Fitting an antibody to a helical face of an SGNH esterase

A largely helical surface that mixes hydrophobic side chains with charges of both signs poses a chemical problem: a binder must cover the greasy parts while finding partners for the polar groups it buries. The target here is an SGNH hydrolase-type esterase domain-containing protein from a Marinimicrobia bacterium, and the binder is an antibody Fv. All structures and binding effects are model predictions, and experiments could show otherwise.

Target sequence: MATSFRILCMGDSITDAGRTNDTPPLGDGYVSRLKNIIETHHPSLLFDILNKGICGNTIEGLALRWQRDVLDLAPNLLTLLIGINDANVTQNHPSPEEKRISHFLELYDTLIRQTQDALPKTSIVLMTPFYICKDTLIPVLKTTEKMVWGILDLSARYALPCLNLHALFNSLLDESPENRWASDRVHPTPEGHTLIAQTLYNALIQHHFIRR

Starting design: VH: QVQLQQSDAELVKPGASVKISCKASGYTYTSRSIHWVKQKPEQGLEWIGYIFPDNGTSKYNEKFKGKATLTADKSSSTAYMQLNSLTSEDSAVYFCKMLIFGYWGQGTTLTVSS VL: DIVMTQSQKFMSTSLGNRVSVTCKASQNLSSFLAWFQQKPGQSPKTLIYSANDRKSGVPDRFTGSGSGTDFTLTINNVQSEDLAEYFCQQMLELPLTFGGGTKLEIK

Numbering runs sequentially along each chain, with no antibody scheme. Each mutant is made from, and compared with, the reference: the best design so far.

Problem. Heavy-chain N55, in CDR-H2, rests against target R157. What does N55D do?

Solution. It is predicted to impair binding severely. D55 forms a salt bridge with R157, but heavy-chain S31 loses contact with that arginine and heavy-chain F52 with target A156. A second carboxylate beside heavy-chain D54 may unsettle the loop.

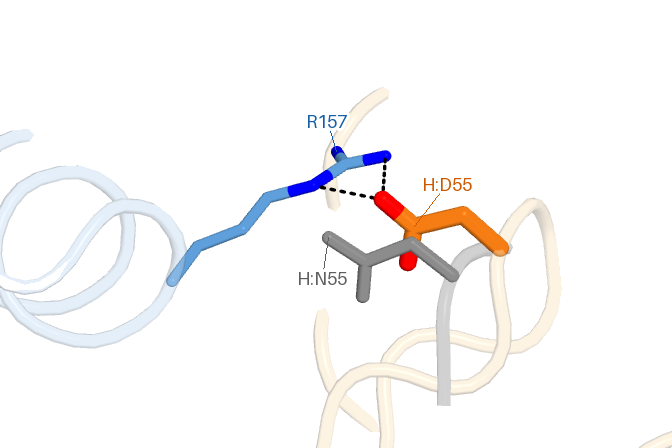
Heavy-chain N55D beside target R157, with the old side chain gray, the new one orange and the target's residues blue. Here and below, any dashes link polar atoms that lie close in one sampled model; a bond that most other predictions lack is treated as absent in the text.

Problem. Heavy-chain D54 has its own salt bridge to target R157. How does D54S fare?

Solution. The modelled interaction gets much weaker. Serine hydrogen-bonds to R157, but a neutral hydroxyl is probably a poor substitute for a well-placed charge.

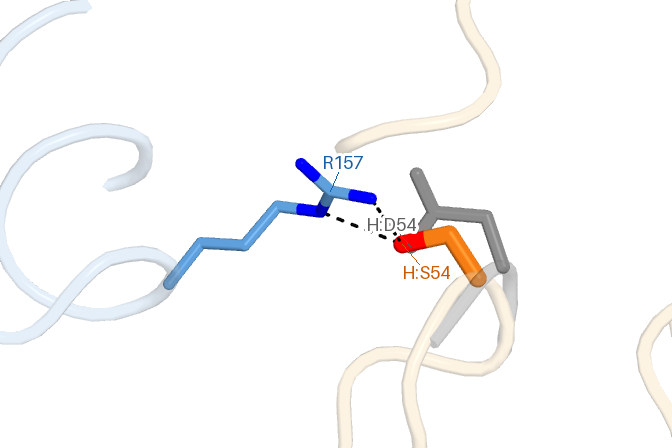
Heavy-chain D54S and target R157.

Problem. Heavy-chain Y50 in CDR-H2 grazes target A156, and light-chain S30 in CDR-L1 lies against target A167. What follows from Y50F together with S30V?

Solution. The pair comes out ahead in the prediction and becomes the reference. F50 settles onto A156, while V30 covers A167 and target S171, a contact that light-chain N28 gives up. Nonpolar groups plausibly suit these alanines, though this mutant cannot divide the credit.

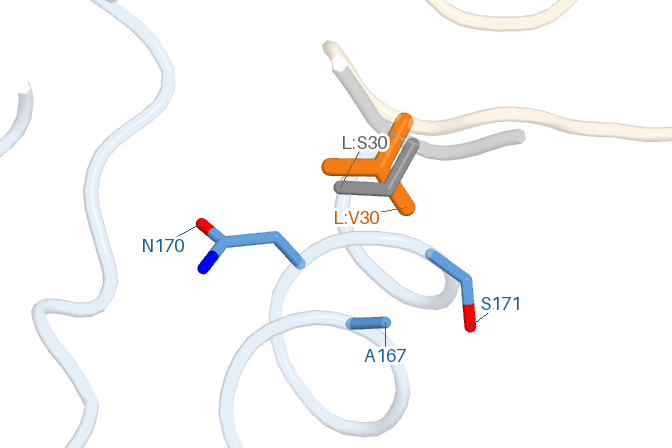
Light-chain S30V with target A167, N170 and S171.

Problem. Heavy-chain D54E lengthens the acid that pairs with target R157. What is the effect?

Solution. This mutant is far less likely to bind, by the model. E54 touches R157 without forming the salt bridge. The extra methylene seems to carry the carboxylate out of position, so charge alone is insufficient.

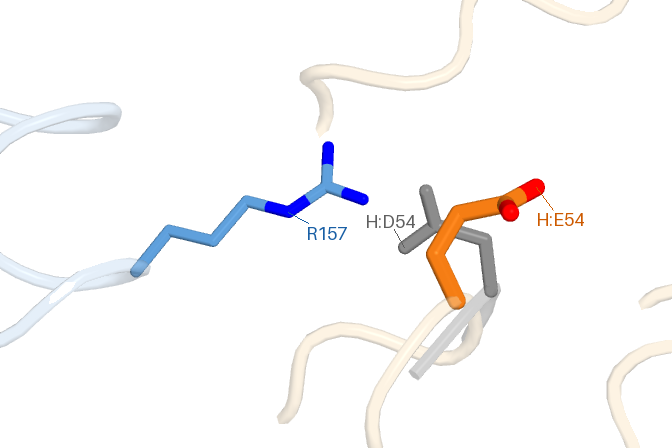
Heavy-chain D54E next to target R157.

Problem. Light-chain N52, in CDR-L2, hydrogen-bonds to the side chain and backbone of target T136 and touches L137. What happens with N52G?

Solution. Predicted binding is essentially unchanged, and the reference stays. Glycine only brushes L137. The lost bonds to this target loop may be worth little more than bonds to water.

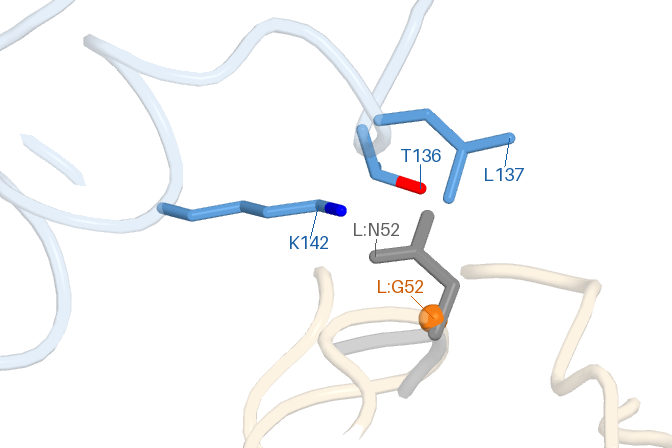
Light-chain N52G with target T136, L137 and K142.

Problem. Heavy-chain L99, in CDR-H3, only just reaches target W149. How does L99F compare?

Solution. It is predicted to boost binding and is carried forward. F99 lies against both W149 and target D153, and its larger ring probably fills space that leucine leaves open. The gain comes even though heavy-chain R32 loses its hydrogen bond to target S102 and heavy-chain I100 its contact with target G150.

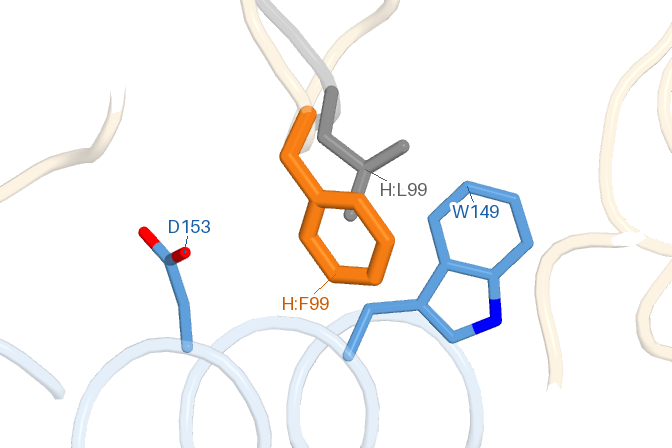
Heavy-chain L99F with target W149 and D153.

Problem. Light-chain S31, in CDR-L1, hydrogen-bonds to target E145. What does S31T change?

Solution. It finishes about level in the prediction and is not kept. Threonine preserves the bond and adds a contact with target T136. The shared hydroxyl appears to do the work, with the methyl adding little.

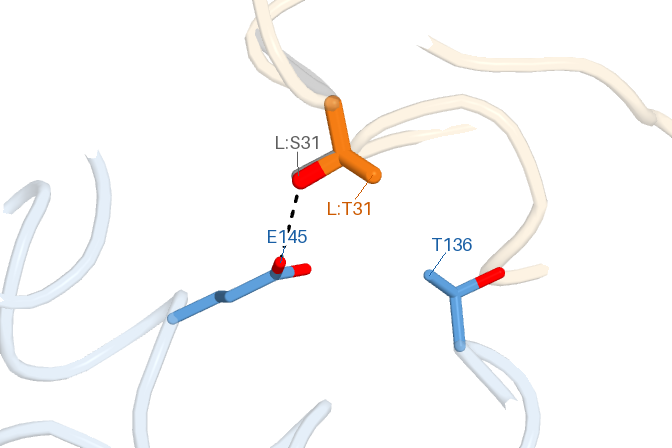
Light-chain S31T with target T136 and E145.

Problem. Heavy-chain S31, in CDR-H1, hydrogen-bonds to target D109 and touches R157, the salt-bridge partner of heavy-chain D54. What comes of combining S31G and D54E?

Solution. The combination is predicted to diminish binding sharply. G31 loses the D109 bond and merely skims target D153 and R157, while E54 again makes no salt bridge. D54E is very costly by itself, so the share due to glycine is unknown.

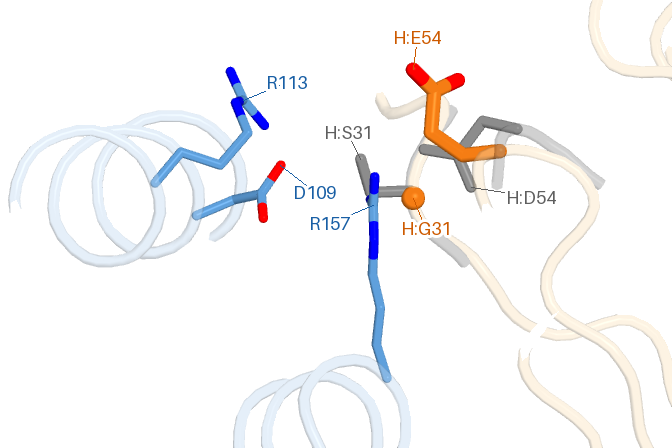
Heavy-chain S31G and D54E with target D109, R113 and R157.

Problem. In the reference, heavy-chain D54 pairs with target R157 and heavy-chain N55 touches it only lightly. How do D54T and N55S perform together?

Solution. The mutant comes out behind in the prediction. T54 offers R157 a hydrogen bond, and S55 remains marginal. The missing salt bridge is the likely cause. The drop is milder than with D54S, but two replacements and a different reference obscure why.

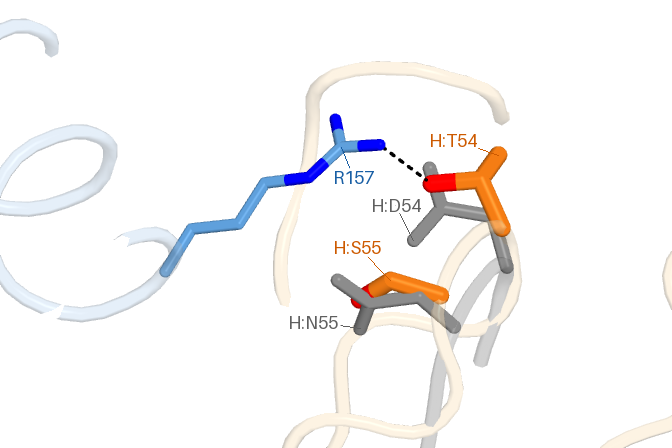
Heavy-chain D54T and N55S near target R157.

Problem. Heavy-chain Y29, in CDR-H1, lies across target S102, L105 and E106, and heavy-chain F99 meets target W149 and D153. What results from Y29F plus F99L?

Solution. The modelled interaction gets far weaker. The binder shifts its pose, F29 has no stable contact, and L99 hardly reaches its former partners. Heavy-chain S31 also loses target D109 and R157, and heavy-chain S33 loses its backbone bond to D153. Undoing L99F probably explains part of this; the tyrosine hydroxyl may matter too, but it is not tested alone.

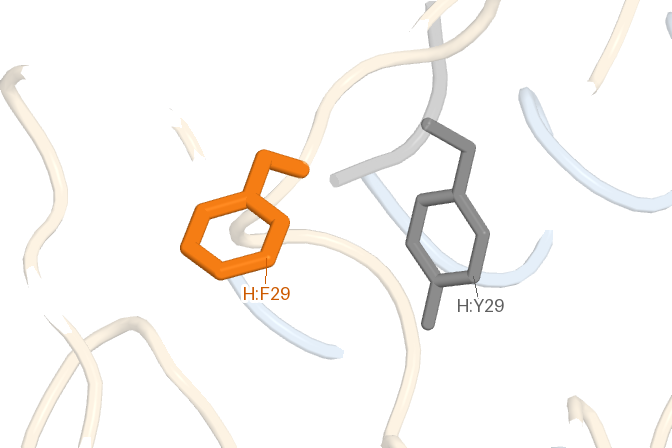
Heavy-chain Y29F, with the old binder laid onto the new pose and no target residue close enough to be drawn.

Problem. Heavy-chain F50 sits against target A156. What happens when F50Y restores the hydroxyl?

Solution. The model sees no real difference, so F50 stays. Tyrosine contacts A156 as well, and either ring seems adequate. This suggests that light-chain S30V supplied most of the earlier joint gain, although the background has since changed.

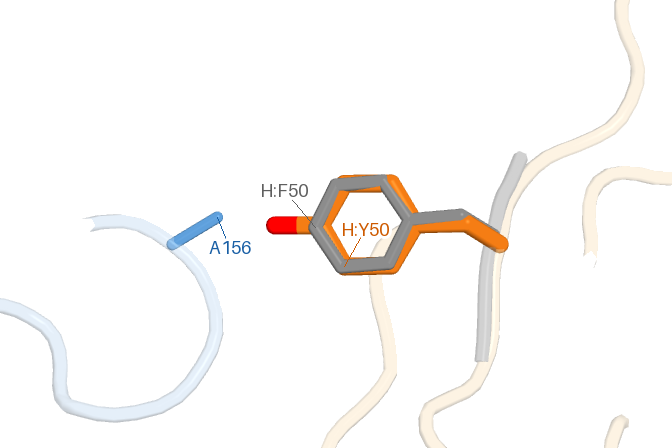
Heavy-chain F50Y and target A156.

Problem. Heavy-chain D54 still forms its salt bridge to target R157. How does D54E alone behave now that the reference carries heavy-chain F99?

Solution. Once more it is predicted to impair binding greatly. E54 touches R157 without the bridge, and heavy-chain I100 loses target W149. New hydrogen bonds, from heavy-chain S31 to R157 and heavy-chain R32 to target S102, evidently cannot make up for the loss of aspartate's fit.

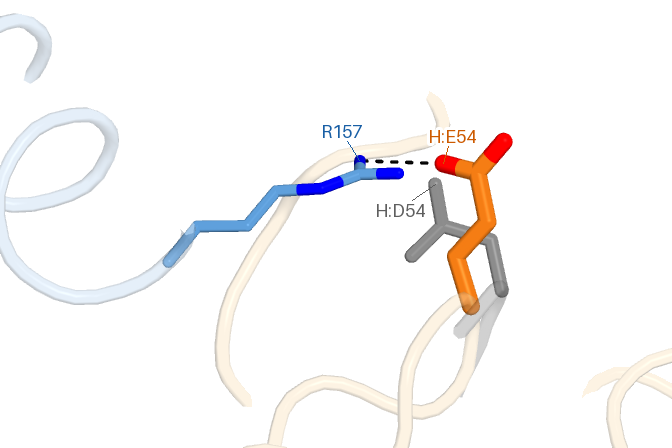
Heavy-chain D54E alongside target R157.

Problem. Heavy-chain F52, in CDR-H2, covers target D153, A156 and R157, while light-chain N28, in CDR-L1, grazes target S171. What do F52R and N28G do together?

Solution. The mutant falls far behind in the prediction. The model cannot place it reliably, so there are no new contacts to interpret. Losing the ring and putting a positive charge near R157 are plausible causes, but N28G cannot be excluded.

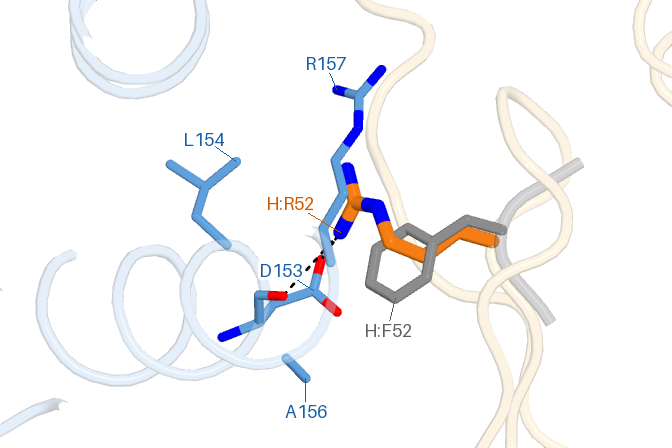
Heavy-chain F52R with target D153, L154, A156 and R157.

Problem. Heavy-chain F52Q, by itself, puts an amide where the ring meets target D153, A156 and R157. How does it fare?

Solution. Binding is much less likely, by the model. Q52 hydrogen-bonds to the side chain and backbone of D153 and still touches R157, but A156 is no longer covered, and heavy-chain S31 loses its bond to target D109. A broad nonpolar face seems more useful here than added hydrogen bonds, which also fits the arginine result.

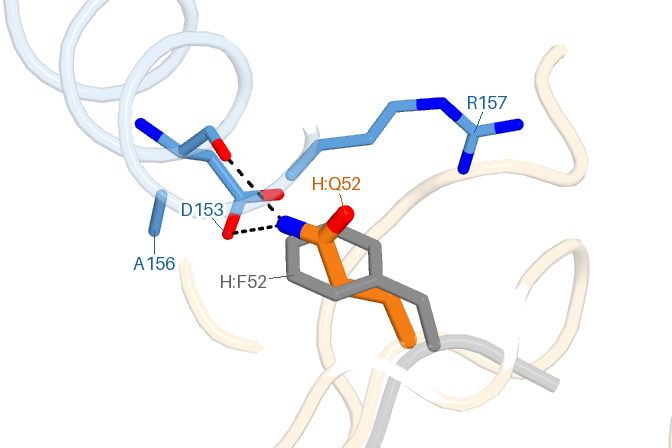
Heavy-chain F52Q with target D153, A156 and R157.

Problem. Heavy-chain T57, in CDR-H2, lies at the fringe of target A156 and R157. What is the effect of T57V?

Solution. The modelled interaction holds steady, and the reference is retained. Valine makes firmer contact with R157, but this similarly shaped side chain probably buries too little extra surface to matter.

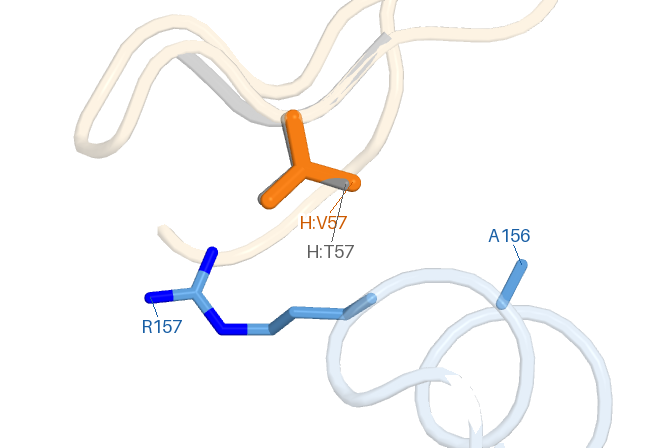
Heavy-chain T57V with target A156 and R157.

Problem. Light-chain P95, in CDR-L3, has no lasting contact with the target. What does P95R do?

Solution. It is predicted to improve binding and becomes the reference. R95 makes no lasting contact either, but neighbouring light-chain L94 now lies against target L152 and D153. Heavy-chain R32 regains its bond to target S102, while heavy-chain F50 leaves target A156. Removing proline may let the loop rearrange; the contacts show no direct role for arginine.

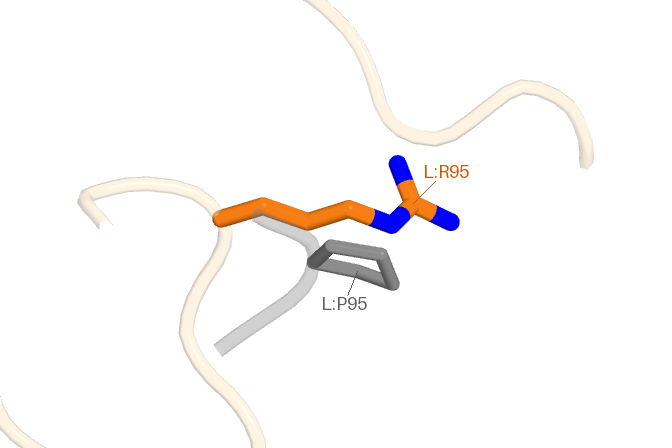
Light-chain P95R, with no target residue close enough to be drawn.

Problem. Light-chain Y49, a framework residue, leans on target K146 and W149. How does Y49W compare?

Solution. The prediction is about the same, so tyrosine stays. Tryptophan meets the same residues, suggesting that the smaller ring already covers the useful surface.

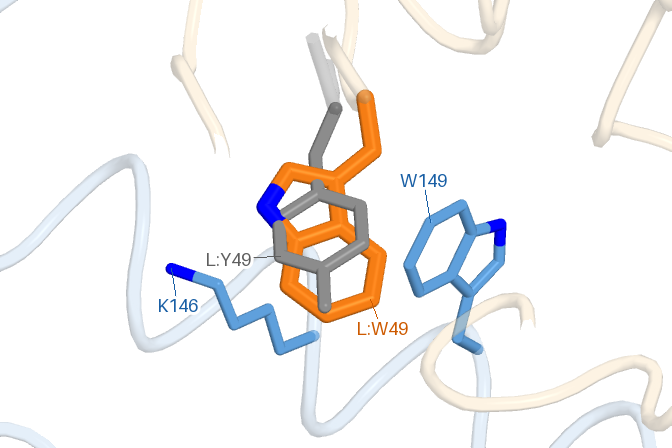
Light-chain Y49W with target K146 and W149.

The best design overall carries heavy-chain Y50F and L99F and light-chain S30V and P95R. It comes out far ahead of the start in the prediction, with a confidently modelled interface.

Final design: VH: QVQLQQSDAELVKPGASVKISCKASGYTYTSRSIHWVKQKPEQGLEWIGFIFPDNGTSKYNEKFKGKATLTADKSSSTAYMQLNSLTSEDSAVYFCKMFIFGYWGQGTTLTVSS VL: DIVMTQSQKFMSTSLGNRVSVTCKASQNLVSFLAWFQQKPGQSPKTLIYSANDRKSGVPDRFTGSGSGTDFTLTINNVQSEDLAEYFCQQMLELRLTFGGGTKLEIK

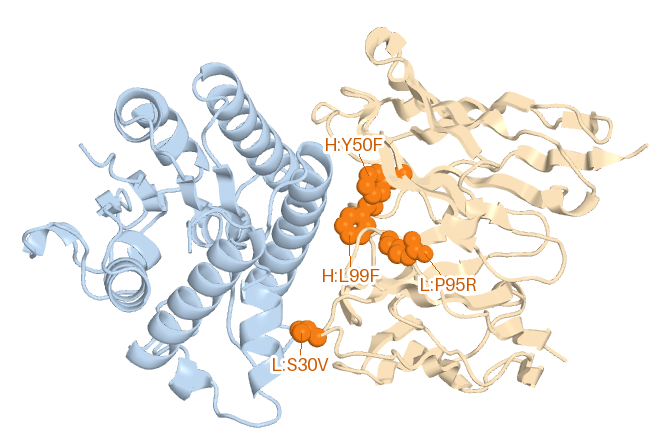
The whole final complex, with the target pale blue, the binder pale orange and the side chains that differ from the start as orange spheres.

What does this target want? Around target D153, A156 and R157, the predictions favor an aromatic ring at heavy-chain 52 and specifically aspartate at heavy-chain 54. Target W149 is surrounded by heavy-chain F99 and I100 and light-chain F32, Y49 and M91, with phenylalanine preferred to leucine at heavy-chain 99. Valine at light-chain 30 appears to suit target A167, and arginine in place of proline at light-chain 95 is favored, perhaps by helping light-chain L94 reach target L152.

The model also retains heavy-chain Y29 against target L105, heavy-chain S31 and S33 bonded to target D109 and D153, and light-chain D53 paired with target K146, though none is tested alone. There is latitude at heavy-chain 50 and 57 and light-chain 31, 49 and 52. The predictions argue against lengthening or neutralizing heavy-chain D54, adding a second acid at heavy-chain 55, or trading the heavy-chain F52 ring for a polar side chain, even when the replacement makes a new hydrogen bond or salt bridge.